The WYL domain-containing protein from Chloroflexota poses two chemical problems at one site. A helix near its N terminus mixes greasy side chains with positive charges, while a region of beta strands presents backbone hydrogen-bonding groups among glutamates, arginines and isoleucines. The binder, a nanobody, has to suit both surfaces. All structures and changes in binding described here are computed, not measured.

Target sequence: MNLLKRLFGGAANSEAASQDSDALIYYVKGNKCGAITRVRIDRRNDLSRDDDDNFFVRKVVVDSKCYGQVEIELCFDPQYNEISREIRGGVFVTRQDWEAQEAEKRQP

Starting nanobody: EVQLAESGGGLVEPGGSLRLSCAASGRSISDYIMGWGRQAPGKQRELVATIDPGGITEYVDSVKGRFTISRDNAKNTVYLQMNSLKPEDTAVYYCNATFISDDGWERSSWGQGTQVTVSS

Predicted structure:
């Protein structure tokens, strides 16, 4: 379950509901240096529509630490529920993993 | 591309049982890690159980001993036997198929979901 927990730890619906209704938030950890990047996807502006009225987005995520690249593709139904995710060069991680990284950066 | 269709959900009394099915199409699930997740109202979707291509299963603690995941690759189908159901098990249950290719892509897909309601 460790791999599947990493793949599903960044399910994108809760942060948008709390503070930014148009945002789908994912966290990706790059394989090159392990840097975790917060990825904001705007439901209105970042998604393309396919022939089945589903939405998709492709992104190359470049971390600011070592400039490693993580390729992602996400697909959503017309109600913005995630129906698929694809990733290369990294893994999806949780908000808690990202928060731990940010807290470590603040340590003296 | 794999397509997943869940069935078998419904209303059941506490202590009851249900068997969920996930019919896959488009691709054979033989090399996939298959799983079930659930999403209760107001909560994030959580994984419940997984089964890998070799038949190795894992469960979250809250369902261990009550739920059993199984796969029938010949029928391209995955099952979740749910026993001793509690009101806390009420959720939409989603099938998951995850494939990891040799070229480094990891792909994960969810089905449409089937509602399970446990109430007296």
């Amino acid at each position: 379950m460790n791999l599947l927990k990493r793949l599903f730890g960044g399910a994108a619906n809760s942060e948008a509901a709390s503070q930014d209704s148009d945002a789908l938030i994912y966290y990706v950890k790059g394989n090159k240096c392990g840097a975790i990047t917060r990825v904001r996807i705007d439901r209105r502006n970042d998604l393309s529509r396919d022939d089945d009225d589903n939405f998709f987005v492709r992104k190359v995520v470049v971390d600011s630490k070592c400039y490693g690249q993580v390729e992602i593709e996400l697909c959503f139904d017309p109600q913005y529920n995630e129906i698929s995710r694809e990733i290369r060069g990294g893994v999806f991680v949780t908000r808690q993993d990202w928060e731990a990284q940010e807290a470590e950066k603040r340590q003296p | 591309e794999v397509q997943l269709a869940e069935s078998g959900g419904g209303l059941v009394e506490p202590g009851g049982s249900l068997r969920l099915s996930c019919a896959a199409s488009g691709r054979s699930i033989s090399d996939y890690i298959m799983g079930w997740g659930r999403q209760a109202p107001g909560k994030q979707r959580e994984l419940v159980a997984t089964i890998d291509p070799g038949g190795i299963t894992e469960y979250v603690d809250s369902v261990k001993g009550r739920f059993t995941i199984s796969r029938d690759n010949a029928k391209n189908t995955v099952y979740l036997q749910m026993n001793s159901l509690k009101p806390e098990d009420t959720a939409v249950y989603y099938c998951n198929a995850t494939f990891i290719s040799d070229d480094g892509w990891e792909r994960s897909s969810w089905g449409q979901g089937t509602q399970v309601t446990v109430s007296s």

Numbering runs sequentially along each chain rather than following an antibody scheme. At the start, nanobody residues Ile33, Leu47, Thr50, Asn96 and Thr98 meet the target helix. Further along, CDR3 residues Glu106 and Ser108 and framework Trp110 pair, backbone to backbone, with target Ile87, Arg85 and Ile83.

## Design 1: position 107

Mutating CDR3 arginine 107 to tyrosine is expected to hurt. The arginine lies against target Glu86 and forms a salt bridge with it. Tyrosine keeps the packing but has no charge to offer, which probably explains the loss. Arg107 stays.

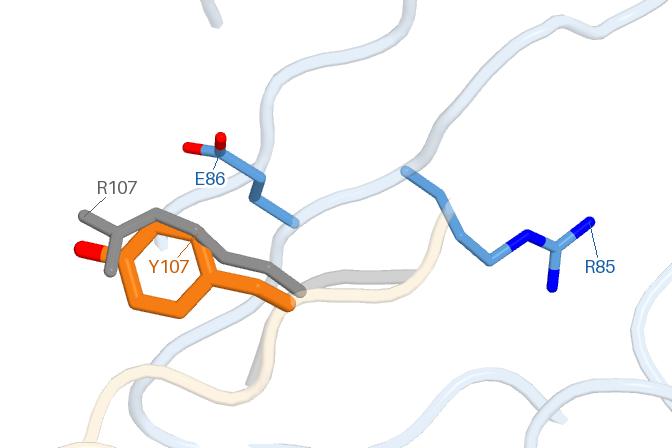
Arginine 107 to tyrosine beside target Arg85 and Glu86, with the old side chain gray, the new one orange and target residues blue. In every panel, a dashed line is a polar contact in that particular model; some don't hold up in repeat predictions, and the text doesn't count them.

## Design 2: position 98

With CDR3 threonine 98 changed to alanine, predicted binding is improved. Threonine touches target Leu7, whereas alanine meets Leu3 and Leu4 in a shifted pose. Nanobody Thr50 gains a hydrogen bond to target Asn2, and framework Arg45 and Leu47 reach target Phe8 and Lys5, although nanobody Asn96 leaves Phe8. A lone methyl group seems to let the helix settle more comfortably. This becomes the best design so far.

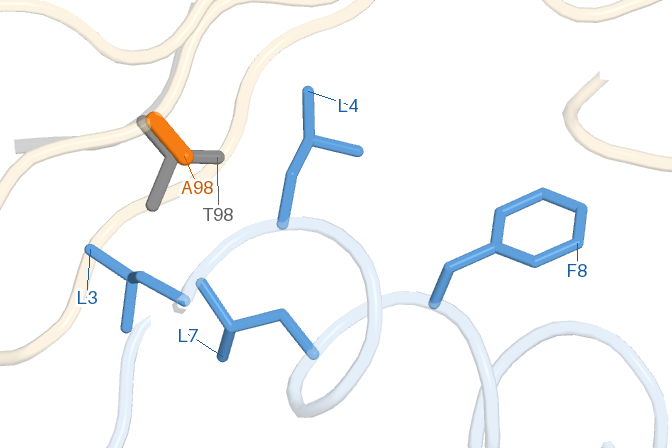
Threonine 98 to alanine, with target Leu3, Leu4, Leu7 and Phe8.

## Design 3: positions 105 and 109

Two CDR3 mutations, tryptophan 105 to tyrosine and serine 109 to histidine, are together predicted to be harmless. The smaller ring gives up target Ile72 and Ile87 but hydrogen-bonds to Glu71, and histidine rests on target Ser84, which serine only grazes. Gains and losses may cancel, and neither mutation is kept.

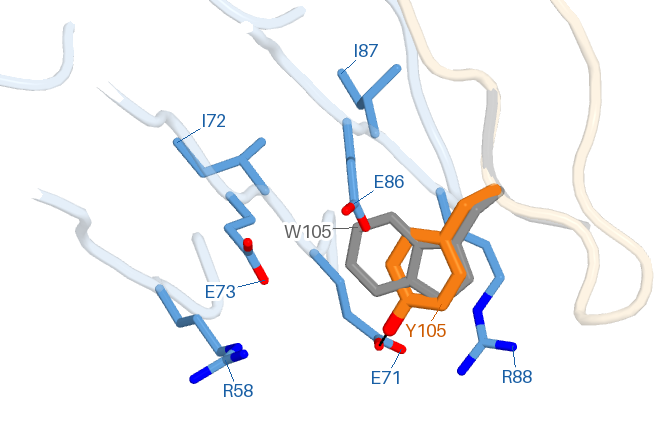
Tryptophan 105 to tyrosine, with target residues including Glu71, Ile72, Glu86, Ile87 and Arg88.

## Design 4: positions 99 and 106

Changing phenylalanine 99 to alanine and glutamate 106 to arginine, both in CDR3, leaves predicted binding essentially unchanged. Phe99 has only a marginal contact to lose. Glu106 forms a salt bridge with target Arg6; arginine forfeits it but keeps the backbone bond and lies along target Leu7, Ile87 and Val91, perhaps in compensation. The pair is not carried forward.

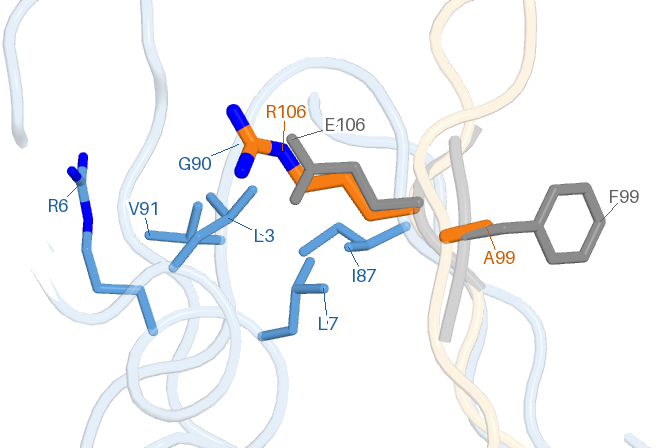
Glutamate 106 to arginine and phenylalanine 99 to alanine, near target Leu3, Arg6, Leu7, Ile87 and Val91.

## Design 5: position 98

The mutation of alanine 98 to tryptophan ranks lower than the best design so far. The indole touches target Leu3 and Leu7 instead of Leu3 and Leu4, and the hydrogen bond from nanobody Thr50 to target Asn2 disappears. Its bulk probably displaces the helix, and Ala98 stays.

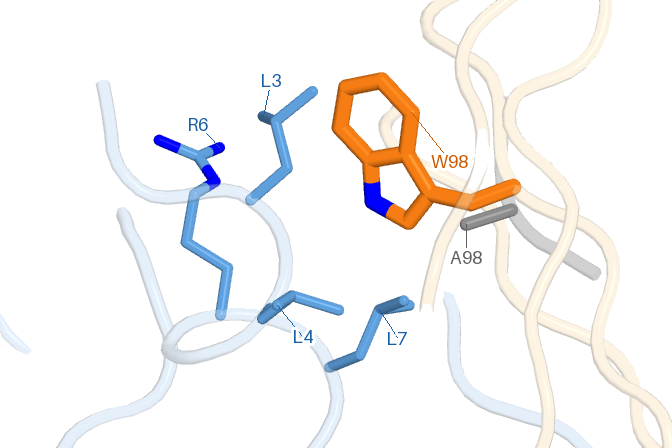
Alanine 98 to tryptophan, with target Leu3, Leu4, Arg6 and Leu7.

## Design 6: positions 33 and 109

For isoleucine 33 to threonine in CDR1, combined with serine 109 to leucine in CDR3, the predicted effect is positive. Threonine retains target Asn2 and Leu4 but lets go of Leu3, while leucine, like serine, only brushes target Ile83 and Ser84. These contacts do not explain the gain, and neither mutation can be credited alone. Both enter the best design so far.

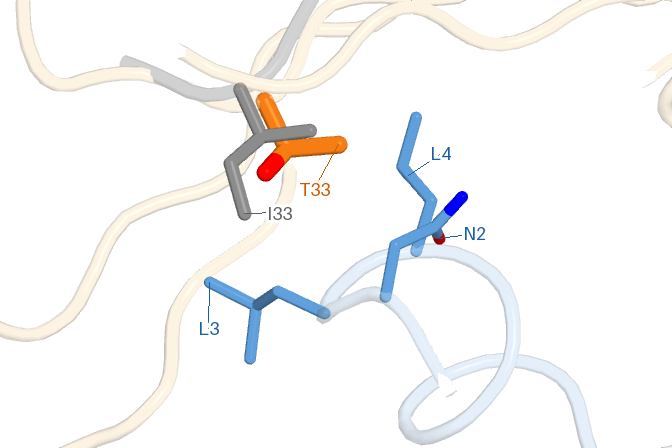
Isoleucine 33 to threonine, with target Asn2, Leu3 and Leu4.

## Design 7: position 106

Changing glutamate 106 to valine is predicted to be harmful. The backbone bond to target Ile87 survives, but valine trades target Leu3 for Leu7 and loses the salt bridge to Arg6. Unlike the earlier arginine, it adds little packing that might repay the loss. Glu106 is retained.

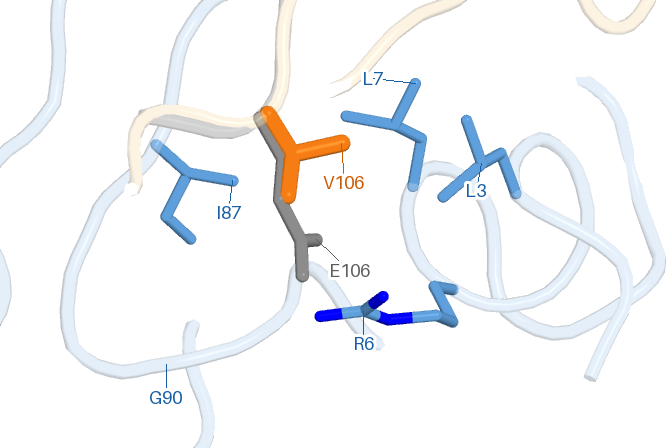
Glutamate 106 to valine, near target Leu3, Arg6, Leu7 and Ile87.

## Design 8: position 98

When alanine 98 goes to valine, predicted binding is greatly reduced. Valine touches target Leu7 rather than Leu3 and Leu4, as the similarly shaped threonine does, and nanobody Thr33 and Thr50 lose their holds on target Asn2. Since tryptophan costs less, branching close to the backbone may matter as well as size. Alanine remains.

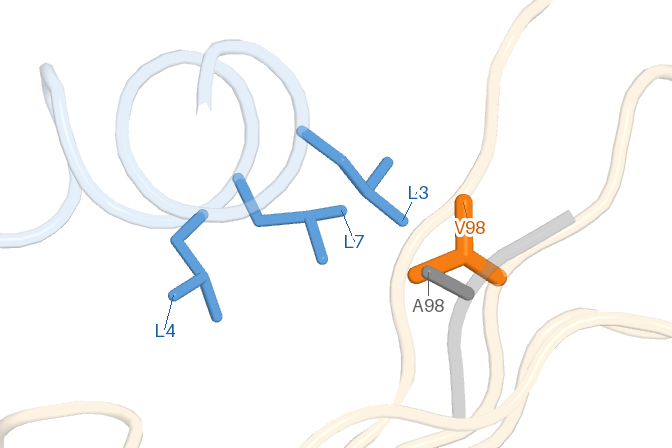
Alanine 98 to valine, with target Leu3, Leu4 and Leu7.

## Design 9: positions 50 and 107

The design combining threonine 50 to tyrosine in CDR2 with arginine 107 to glutamate ranks far lower and is dropped. It has no reliable modelled pose, so its contacts are unknown. Tyrosine could crowd the spot where threonine meets target Asn2 and Leu4, and glutamate could repel target Glu86, but the two effects cannot be separated.

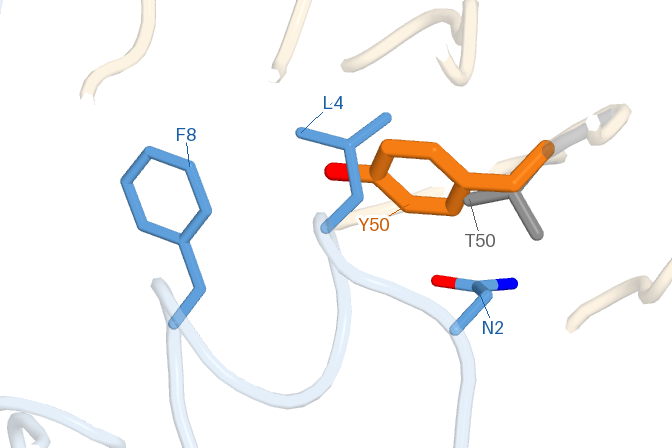
Threonine 50 to tyrosine, overlaid on the earlier design's pose, with target Asn2, Leu4 and Phe8.

## Design 10: position 35

Mutating CDR1 glycine 35 to isoleucine is expected to hurt badly. Glycine sits just within reach of target Leu4. Isoleucine makes no lasting contact, and the nanobody loses its hydrogen bond to target Asn2 and its salt bridge to target Lys5. The helix may need the space that glycine leaves empty, and Gly35 is kept.

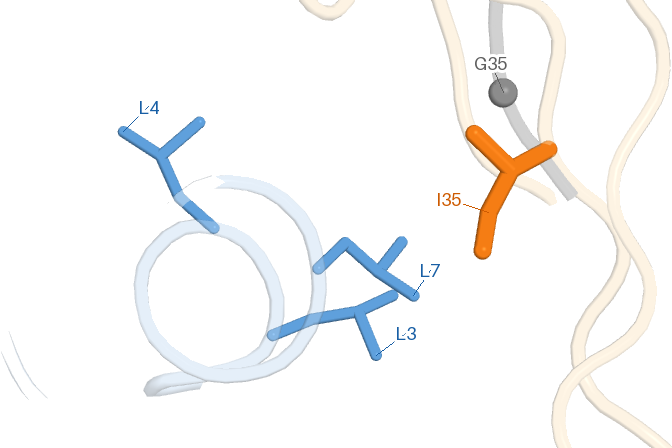
Glycine 35 to isoleucine, with target Leu3, Leu4 and Leu7.

## Design 11: position 58

The predicted effect of glutamate 58 to glutamine, in CDR2, is roughly neutral. The amide still leans on target Lys5 but cannot form glutamate's salt bridge. That charge pair apparently adds little, as is common when water competes for both partners. The mutation is not adopted.

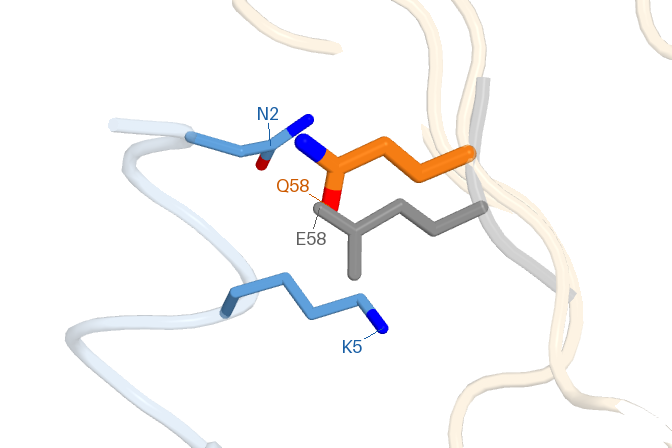
Glutamate 58 to glutamine, with target Asn2 and Lys5.

## Design 12: positions 96 and 107

Together, asparagine 96 to tryptophan and arginine 107 to histidine in CDR3 reduce predicted binding. Position 96 moves from target Leu4 to Leu7, and the nanobody's polar links to target Asn2 and Lys5 break. Histidine offers target Glu86 a hydrogen bond in place of a salt bridge. Either change could be responsible, and both are discarded.

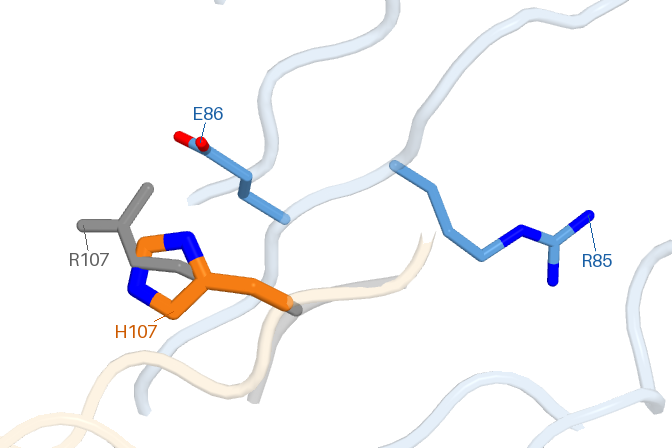
Arginine 107 to histidine, with target Arg85 and Glu86.

## Design 13: position 106

Taking glutamate 106 to tryptophan has a negative predicted effect. The ring spreads over target Leu3, Arg6, Leu7 and Val91, and the backbone bond persists, but the salt bridge to Arg6 is gone. Extra packing alone seems insufficient; a flexible, charged side chain may suit this mixed surface better. Glutamate stays.

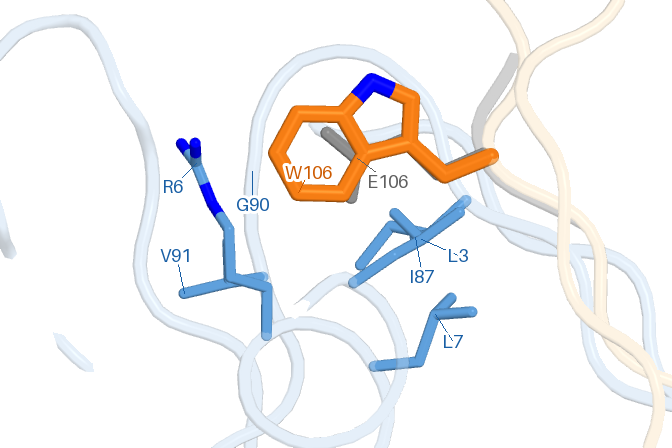
Glutamate 106 to tryptophan, near target Leu3, Arg6, Leu7, Ile87 and Val91.

## Design 14: position 108

Changing CDR3 serine 108 to glycine is expected to help. Glycine gives up serine's contact with target Phe8 while preserving the backbone bond to Arg85. Nanobody Asn96 now reaches Phe8, Leu47 regains target Lys5, and Arg45 hydrogen-bonds to the backbone of target Glu82. Removing the side chain plausibly lets its neighbours close in. This is now the best design so far.

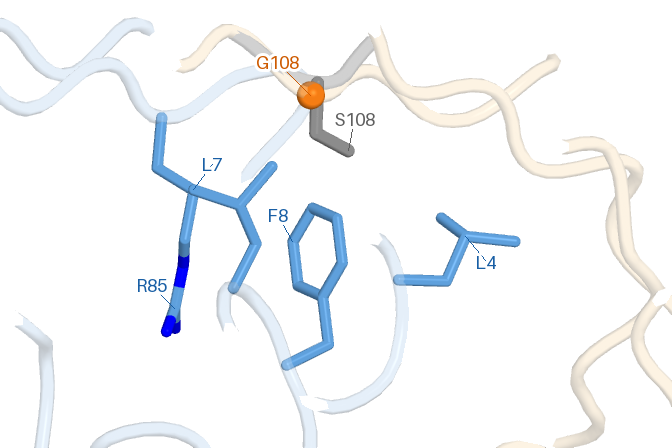
Serine 108 to glycine, with target Leu4, Leu7, Phe8 and Arg85.

## Design 15: position 35

The mutation of glycine 35 to aspartate is predicted to be very harmful and is not kept. No dependable pose emerges, but adding a side chain, this time a charged one, beside target Leu4 plausibly intrudes on the helix much as isoleucine appears to.

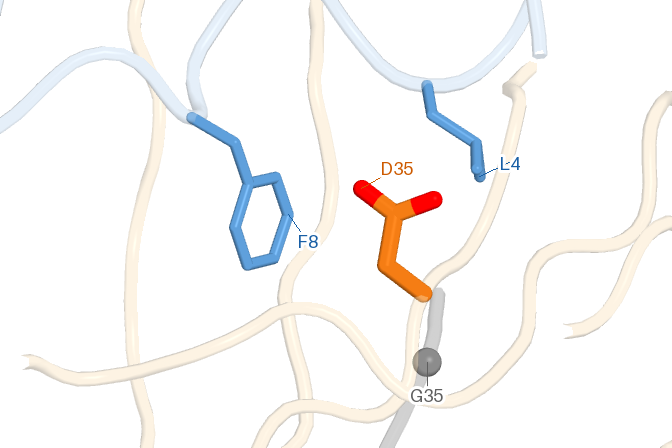
Glycine 35 to aspartate, with target Leu4 and Phe8.

## Design 16: position 107

With arginine 107 changed to asparagine, the design ranks far lower and is set aside. Its placement is too uncertain for contacts to be read. A short, neutral amide presumably loses the salt bridge to target Glu86, and perhaps also the packing that tyrosine preserves.

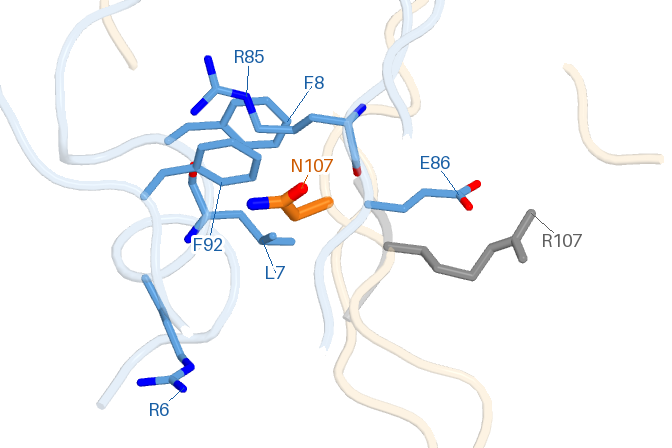
Arginine 107 to asparagine, overlaid on the earlier design's pose, with target residues including Arg85 and Glu86.

## What the target wants

Design 14 is the best overall and ranks far higher than the start in predicted binding. It carries isoleucine 33 to threonine, threonine 98 to alanine, serine 108 to glycine and serine 109 to leucine, and its interface is modelled with confidence.

Final nanobody: EVQLAESGGGLVEPGGSLRLSCAASGRSISDYTMGWGRQAPGKQRELVATIDPGGITEYVDSVKGRFTISRDNAKNTVYLQMNSLKPEDTAVYYCNAAFISDDGWERGLWGQGTQVTVSS

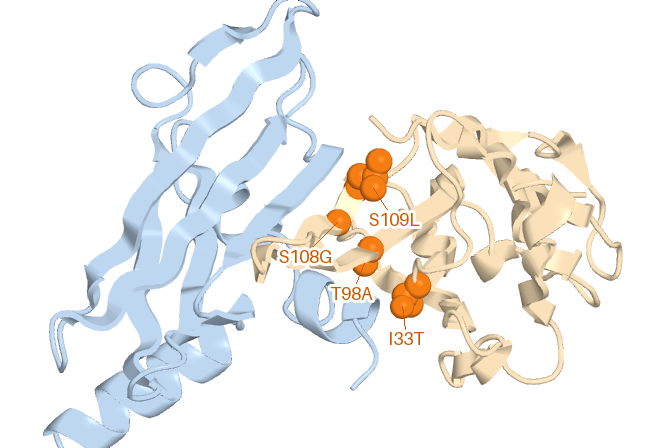
The final complex, with the target pale blue, the nanobody pale orange and side chains that differ from the start as orange spheres.

Against the target helix, the predictions favor leaving room, with Gly35, Ala98 and Gly108 on the nanobody. Around them, Leu47 and Asn96 cover target Leu4 and Phe8, and Thr50 hydrogen-bonds to target Asn2. Nanobody Thr33 and Leu109 are supported only as a pair.

Along the target strand, they favor backbone pairing through nanobody positions 106, 108 and 110, an aromatic ring at 105, and arginine at 107 facing target Glu86. Glutamate at 106, opposite target Arg6, is preferred over valine or tryptophan, although arginine is tolerated alongside alanine at 99. The charge at nanobody position 58 appears dispensable. The changes to avoid are a side chain at 35, a branched or bulky residue at 98, a hydrophobic one at 106, and the loss of arginine at 107.